# Mutating a minibinder against the repressor Rex

The target is the redox-sensing transcriptional repressor Rex: MRYRRIPDETVRRLPIYLRGLMVSADHGREHISSQALADFVGVQSWQIRKDFSYFGDFGTRGVGYHIEKLAREIKRILRLDVIRKAVLVGVGDLGSALLSYPGFGGYGLDIVAAFDIDPQKIGAVINGVCVEDSSRIDTLRDRGVSLAIVAVPRTAAQSTIDRLAQVGIRGILNFAPCKVIAPHRVKVISLDIAMELARLPYYMPAGGAGEHPLAGRSSRHRAS

The starting binder is: SDNDDFITILMFLLDILSALRKKVEKEQKKNGNSEEIKEWIKFIKKQEEKVAEMLMEYVKKRMQ

Co-folded model of the target and the binder:
């Protein structure tokens, strides 16, 4: 066998390599040189060649690496080749931007429902995802969902997490700008990016200018 | 498993942070090199590093 074990340092770089490959694929490239990938991810090209040598032979001299084949193998190693169902709670500006984000399928994340309390939002379909009344969070126990993304206001964050924990959600990505408490069986990853961005003149990516993965909606730009 | 679930969410988060940073860097080219933009780029890079470290931890546990 050509490879038995992948060194820890190589594994550490695989996520950024995968991102570079996925971006290149979105631009229509079939192959990428080690130098081009190195420029994207900020490592030396010899490091890329060494790292990828542990997976087998994916490179062809003069042509580069086949993007799709290499990305597929990295996804397998990272277990991103298995679809995982998630829900989104809170369909404000950030929640709407997250629903419109085209990158979910690329990493095996499938948002199957969204929830809000606002009657003006309930029943809407955003990027194929129906917005349900938050009262229906209790139905998640029977729907095969173990992940949630929380983008509710600060005042609703703890109660939302409590309800998600009660219906069997085990993993929560929390964007609400506050500390939250969860039972030990529920892992919460909090990123208080909305709070930090409120101290800067720029609005979250949903209202921002330029090309980015959230650009699936209108290209109109707004400052916040 | 739970570790696989978190790897998926963290990859998504890393992708969003990287896209956000590139947007801000594009604005820096247009509007000049303000201290406010520098601080924002520094903040986003710090979050990318934090997420990458978390990813490493979860992936390492599975591969051992």

Every structure and binding outcome here comes from computation, not experiment.

## Along the two helices

Step 1. Binder F6 touches Rex's G171, K187 and I189, while binder M11 meets Rex's P15, L18, L80 and Y107. How do F6D and M11F change binding?

Prediction: They erode it, so the parent sequence, our best design so far, stays. The variant cannot be placed reliably, leaving no contacts to explain why.

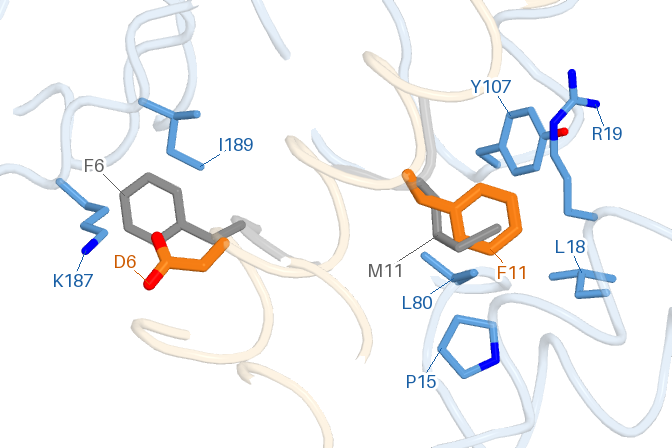
F6D and M11F near Rex's P15, L80 and I189, with old side chains gray, new ones orange and target residues blue. Dashes in these pictures mark polar contacts in a single prediction; the text goes by what most predictions agree on, which may be fewer bonds.

Step 2. Neither V24 nor W40 of the binder has a steady partner. Do V24A and W40F improve binding?

Prediction: Yes, and both enter the parent sequence. Binder F40 rests against Rex's E196, R199 and Y203, and A24 grazes that tyrosine. The smaller ring may fit this target helix better, though either mutation could be responsible.

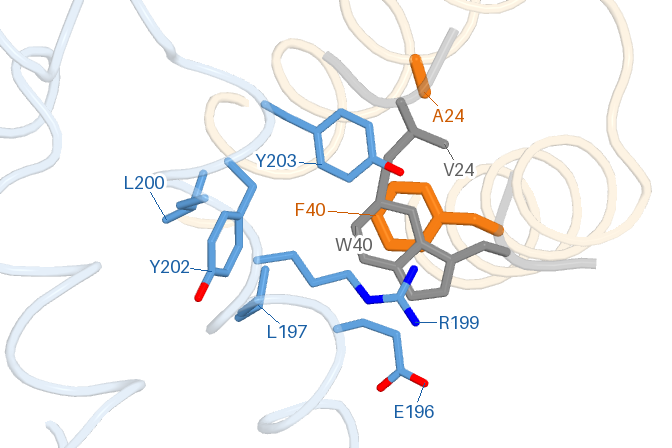
V24A and W40F near Rex's E196, R199 and Y203.

Step 3. Binder D15 forms a salt bridge with Rex's R19 and hydrogen bonds with its Y101 and Y107. Binder E53 pairs with Rex's R12, and F40 sits as just described. Do D15Y, F40N and E53R weaken or strengthen binding?

Prediction: They weaken it. The salt bridges disappear, and N40 reaches only Rex's L200. R53 has no steady partner, perhaps repelled by the target's arginine.

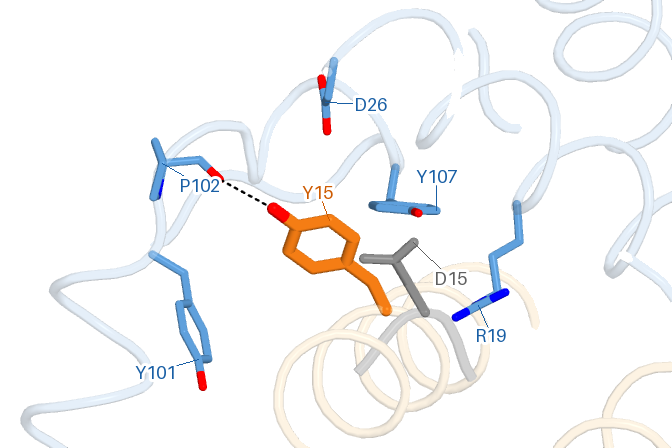
D15Y near Rex's R19, Y101 and Y107.

Step 4. Binder M11 and D15 both lean on Rex's Y107. Should I prioritize M11L with D15S?

Prediction: No, binding falls. The binder shifts, with L11 keeping only Rex's L80, and S15 only its Y107. Methionine's flexible reach may span this patch better than branched leucine does.

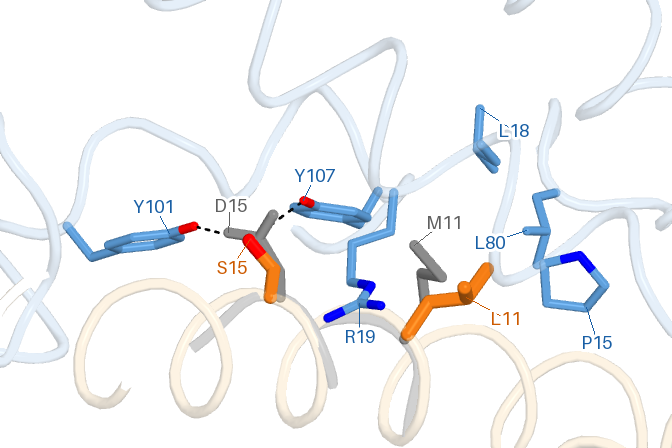
M11L and D15S near Rex's P15, L80 and Y107.

Step 5. Binder D4 pairs with Rex's R79 and R84, and binder I7 touches Rex's L80. How would a variant carrying D4Y and I7W fare?

Prediction: Far worse than the parent, with no dependable binding arrangement. Losing an acid beside arginines and adding bulky rings are both plausible causes.

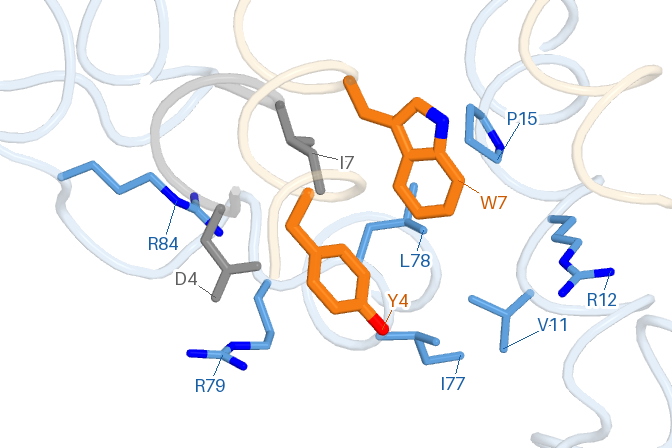
D4Y and I7W near Rex's L78, R79 and R84.

Step 6. Binder L13 lies against Rex's F175 and L191, while binder R62 sits by the like-charged target R79. What happens if I introduce L13K and R62H?

Prediction: Binding decreases. The binder moves, K13 hydrogen-bonds to Rex's S190 backbone, and H62 to Rex's R79. These bonds may not repay the cost of putting a charge on a greasy surface.

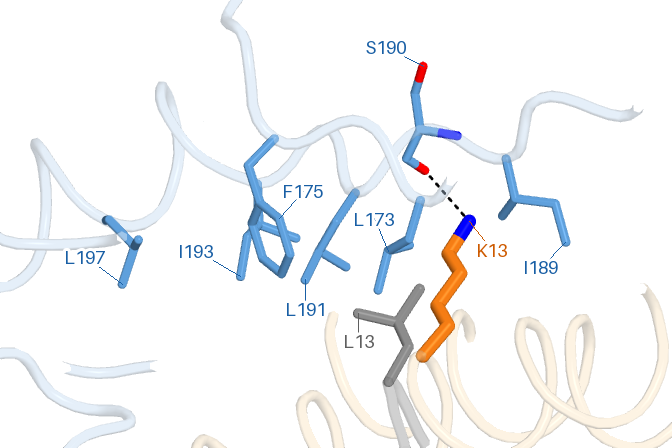
L13K near Rex's F175, S190 and L191.

## Around Rex's P15 and E196 helices

Step 7. Binder F43 touches Rex's I193 and E196, binder A52 lacks a steady partner, and E53 pairs with Rex's R12. How do F43T, A52L and E53D change binding?

Prediction: They boost it, and all are carried forward. L52 reaches Rex's R12 and P15, plausibly filling unused space. D53 keeps the salt bridge, and T43 retains target E196. Elsewhere, binder E27 gains hydrogen bonds to Rex's Y202 and Y203.

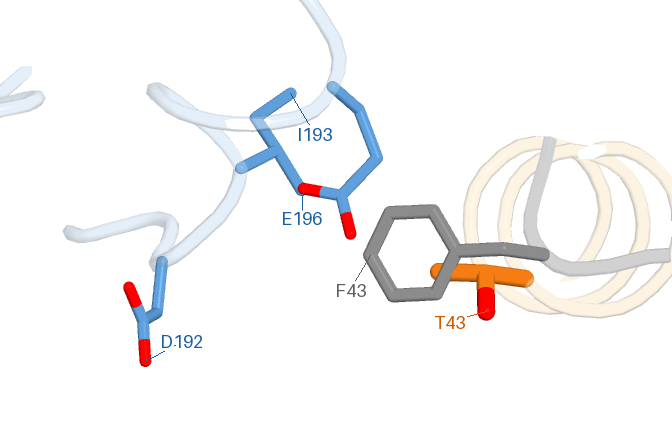
F43T near Rex's I193 and E196.

Step 8. Binder L13 now meets Rex's L173, F175 and I193, D15 still holds Rex's R19, Y101 and Y107, and L52 covers its new patch. Are L13W, D15W and L52D an improvement?

Prediction: No, a large regression. In a shifted arrangement, W13 keeps only Rex's L173, W15 only its Y107, and D52 disengages. The tryptophans may be too bulky, and aspartate cannot offer leucine's nonpolar surface.

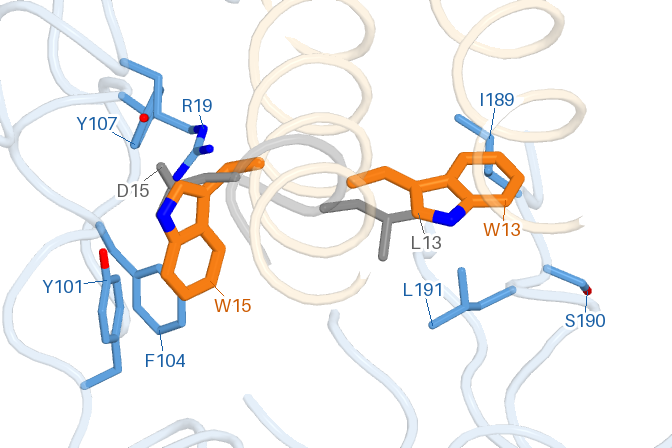
L13W and D15W near Rex's R19, Y107 and L191.

Step 9. Binder L20 nestles among Rex's L197, R199, L200 and Y203, with binder F40 against Rex's E196 and R199. Do L20Y and F40G weaken or strengthen binding?

Prediction: They weaken it. Y20 meets Rex's L197, Y203 and M204, while G40 only skims its L200. Glycine removes the ring's packing and may also loosen the helix.

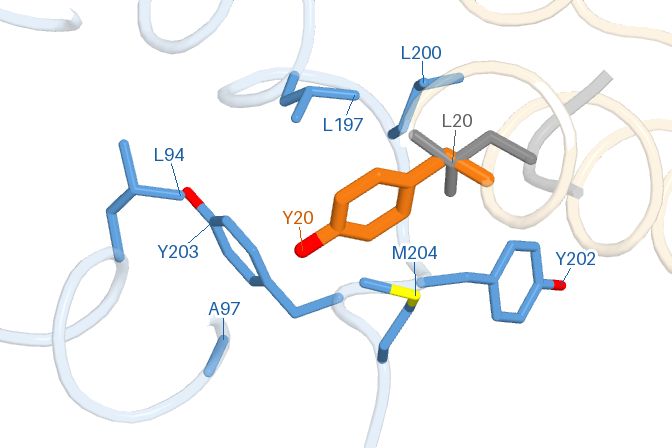
L20Y near Rex's L197, Y203 and M204.

Step 10. Alongside L20 in that pocket, binder I16 touches Rex's Y101 and L200, and binder Q47 touches Rex's I193. Should I prioritize I16V, L20F and Q47M?

Prediction: No, binding falls. V16 contacts Rex's L98 and Y101, F20 its L197 and P213, and M47 hardly engages. Both rings tried at position 20 lose target L200, suggesting leucine's shape fits better.

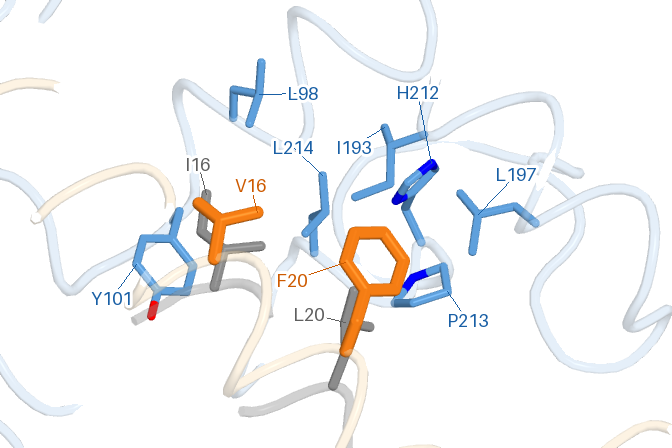
I16V and L20F near Rex's L98, Y101, L197 and P213.

Step 11. Binder D5 pairs with Rex's R84 and contacts its S146 and L147. Binder A24 meets Rex's Y203, and L52 its R12 and P15. How would D5E, A24T and L52R fare?

Prediction: Likely worse than the parent. T24 keeps its partner, but E5 loses the salt bridge, and R52 leaves target P15 while staying beside R12. Poorer charge matching is a reasonable explanation.

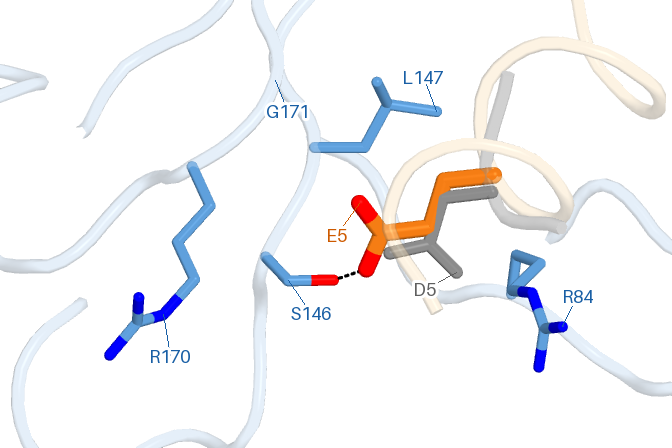
D5E near Rex's R84, S146 and L147.

Step 12. Binder D2 pairs with Rex's R170, binder I16 touches Rex's Y101 and L200, and E27 bonds to Rex's Y202 and Y203. What happens with D2E, I16V and E27A?

Prediction: Binding stays about level, and the parent is retained. V16 keeps the same partners, while E2 and A27 make only glancing contact. The lost polar bonds appear dispensable, and I16V looks less likely to explain step 10.

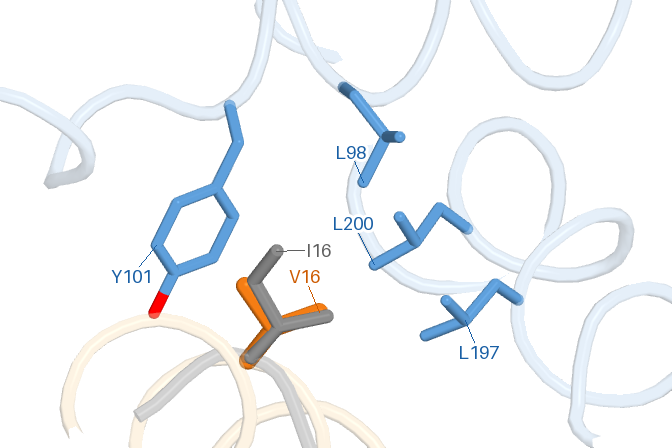
I16V near Rex's Y101 and L200.

Step 13. Binder A24 faces Rex's Y203, and L52 its R12 and P15. How do A24M and L52Y change binding?

Prediction: They erode it. Both keep their partners, and Y52 adds hydrogen bonds to the backbone of Rex's R12 and R13, so local contacts don't explain the drop. Binder L20 does lose Rex's L197 and R199, possibly because of the added bulk.

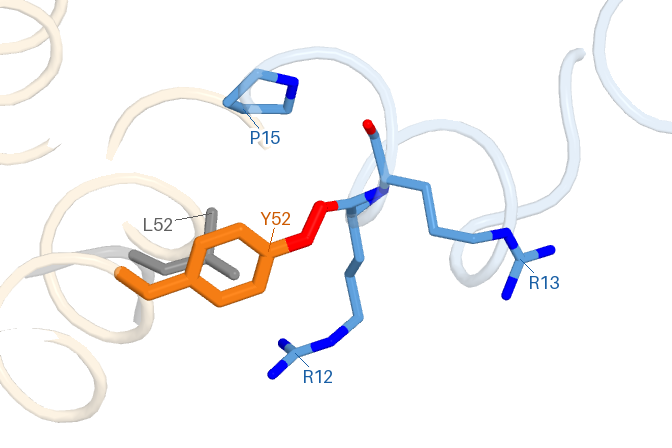
L52Y near Rex's R12, R13 and P15.

## The central patch and its rim

Step 14. Binder F12 sits among Rex's Y101, F104 and L109, L10 brushes Rex's I189, and K23 contacts Rex's Y203 and E211. Do L10T, F12M and K23R improve binding?

Prediction: No, it is far worse, and no trustworthy complex emerges. Losing the central aromatic ring is a plausible cause, but this step doesn't isolate it.

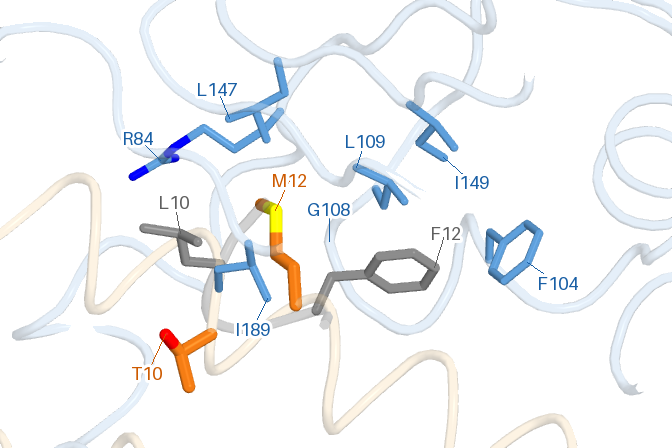
L10T and F12M near Rex's F104, L109 and I189.

Step 15. Binder K22 touches Rex's own F40 and bonds to its backbone, while binder M63 touches Rex's Y3. Do K22E and M63L weaken or strengthen binding?

Prediction: They strengthen it, and both join the parent. E22 forms a salt bridge with Rex's R19, and L63 lightly contacts Rex's V11 and I77. The charge reversal offers a natural explanation, although neither mutation is tested alone.

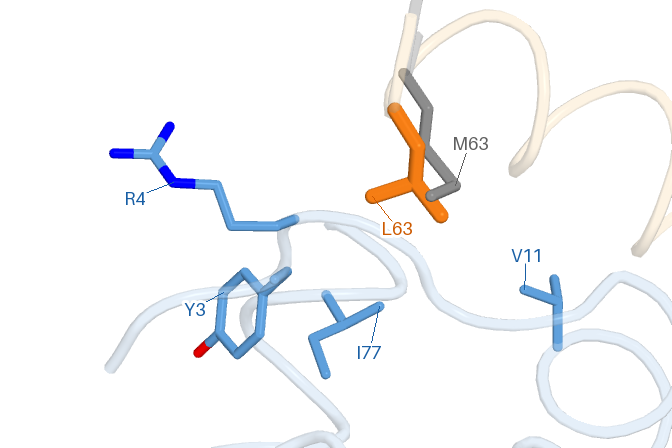
M63L near Rex's Y3, V11 and I77.

Step 16. Binder I9 meets Rex's I149 and L173, L14 meets Rex's P15, and D15 bonds to Rex's R19, Y101 and Y107. Should I prioritize I9L, L14Y and D15V?

Prediction: Yes, binding rises, and this becomes the parent. L9 contacts Rex's L147, G171 and I172, Y14 covers Rex's P15 and I16, and V15 meets Rex's F104 and Y107. Binder I16 also gains Rex's L98, F104 and F175.

Earlier replacements of D15 all came in variants predicted to bind worse. Compact, nonpolar valine may suit these rings better than serine or a large aromatic does, and E22 now offers Rex's R19 another acid. The accompanying mutations may matter just as much.

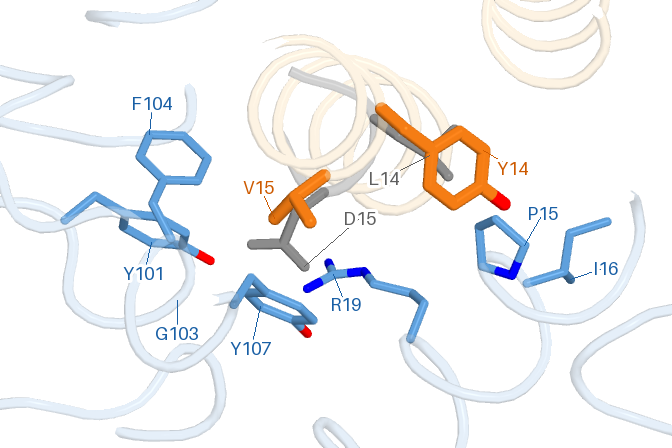
L14Y and D15V near Rex's P15, I16, F104 and Y107.

Step 17. Binder F6 touches Rex's K187 and I189, I44 touches Rex's E196, and binder K50 has no steady partner. How would F6M, I44V and K50E fare?

Prediction: Likely on par with the parent, which stays. M6 and V44 preserve their contacts, and E50 just reaches Rex's L191. These positions seem to tolerate such swaps.

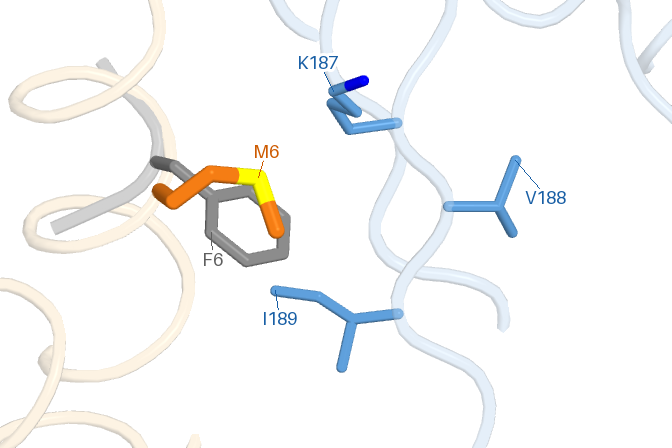
F6M near Rex's K187 and I189.

## What Rex wants from a binder

The best design comes from step 16 and is predicted to bind far better than the start. It carries I9L, L14Y, D15V, K22E, A in place of V24, W40F, F43T, A52L, E53D and M63L.

Its sequence is: SDNDDFITLLMFLYVILSALREKAEKEQKKNGNSEEIKEFIKTIKKQEEKVLDMLMEYVKKRLQ

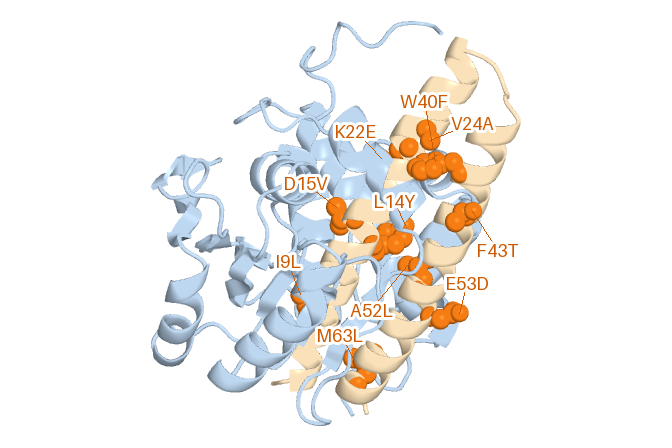
The final complex, with Rex pale blue, the binder pale orange and side chains that differ from the start as orange spheres.

Because mutations came in groups, preferences at single positions are inferences. The predictions favor a hydrophobic face on the binder's first helix: flexible M11, aromatic F12 and Y14, and aliphatic residues at 9, 13, 15, 16 and 20. On the second helix, they favor phenylalanine at 40 against Rex's E196 to Y203 stretch, and leucine at 52 over Rex's P15.

Around that core, they favor acids facing the target's arginines: binder D4 and D5 at R84, E22 at R19, and D53 at R12. Binder positions 2, 27, 44 and 50 look more forgiving, and position 6 accepts methionine.

The predictions disfavor variants with charges at 6, 13 or 52, large rings at 4, 7, 13, 15, 20 or 52, or no ring at 12 or 40. Close nonpolar fit and matched charges appear to count for more here than added bulk or extra hydrogen bonds.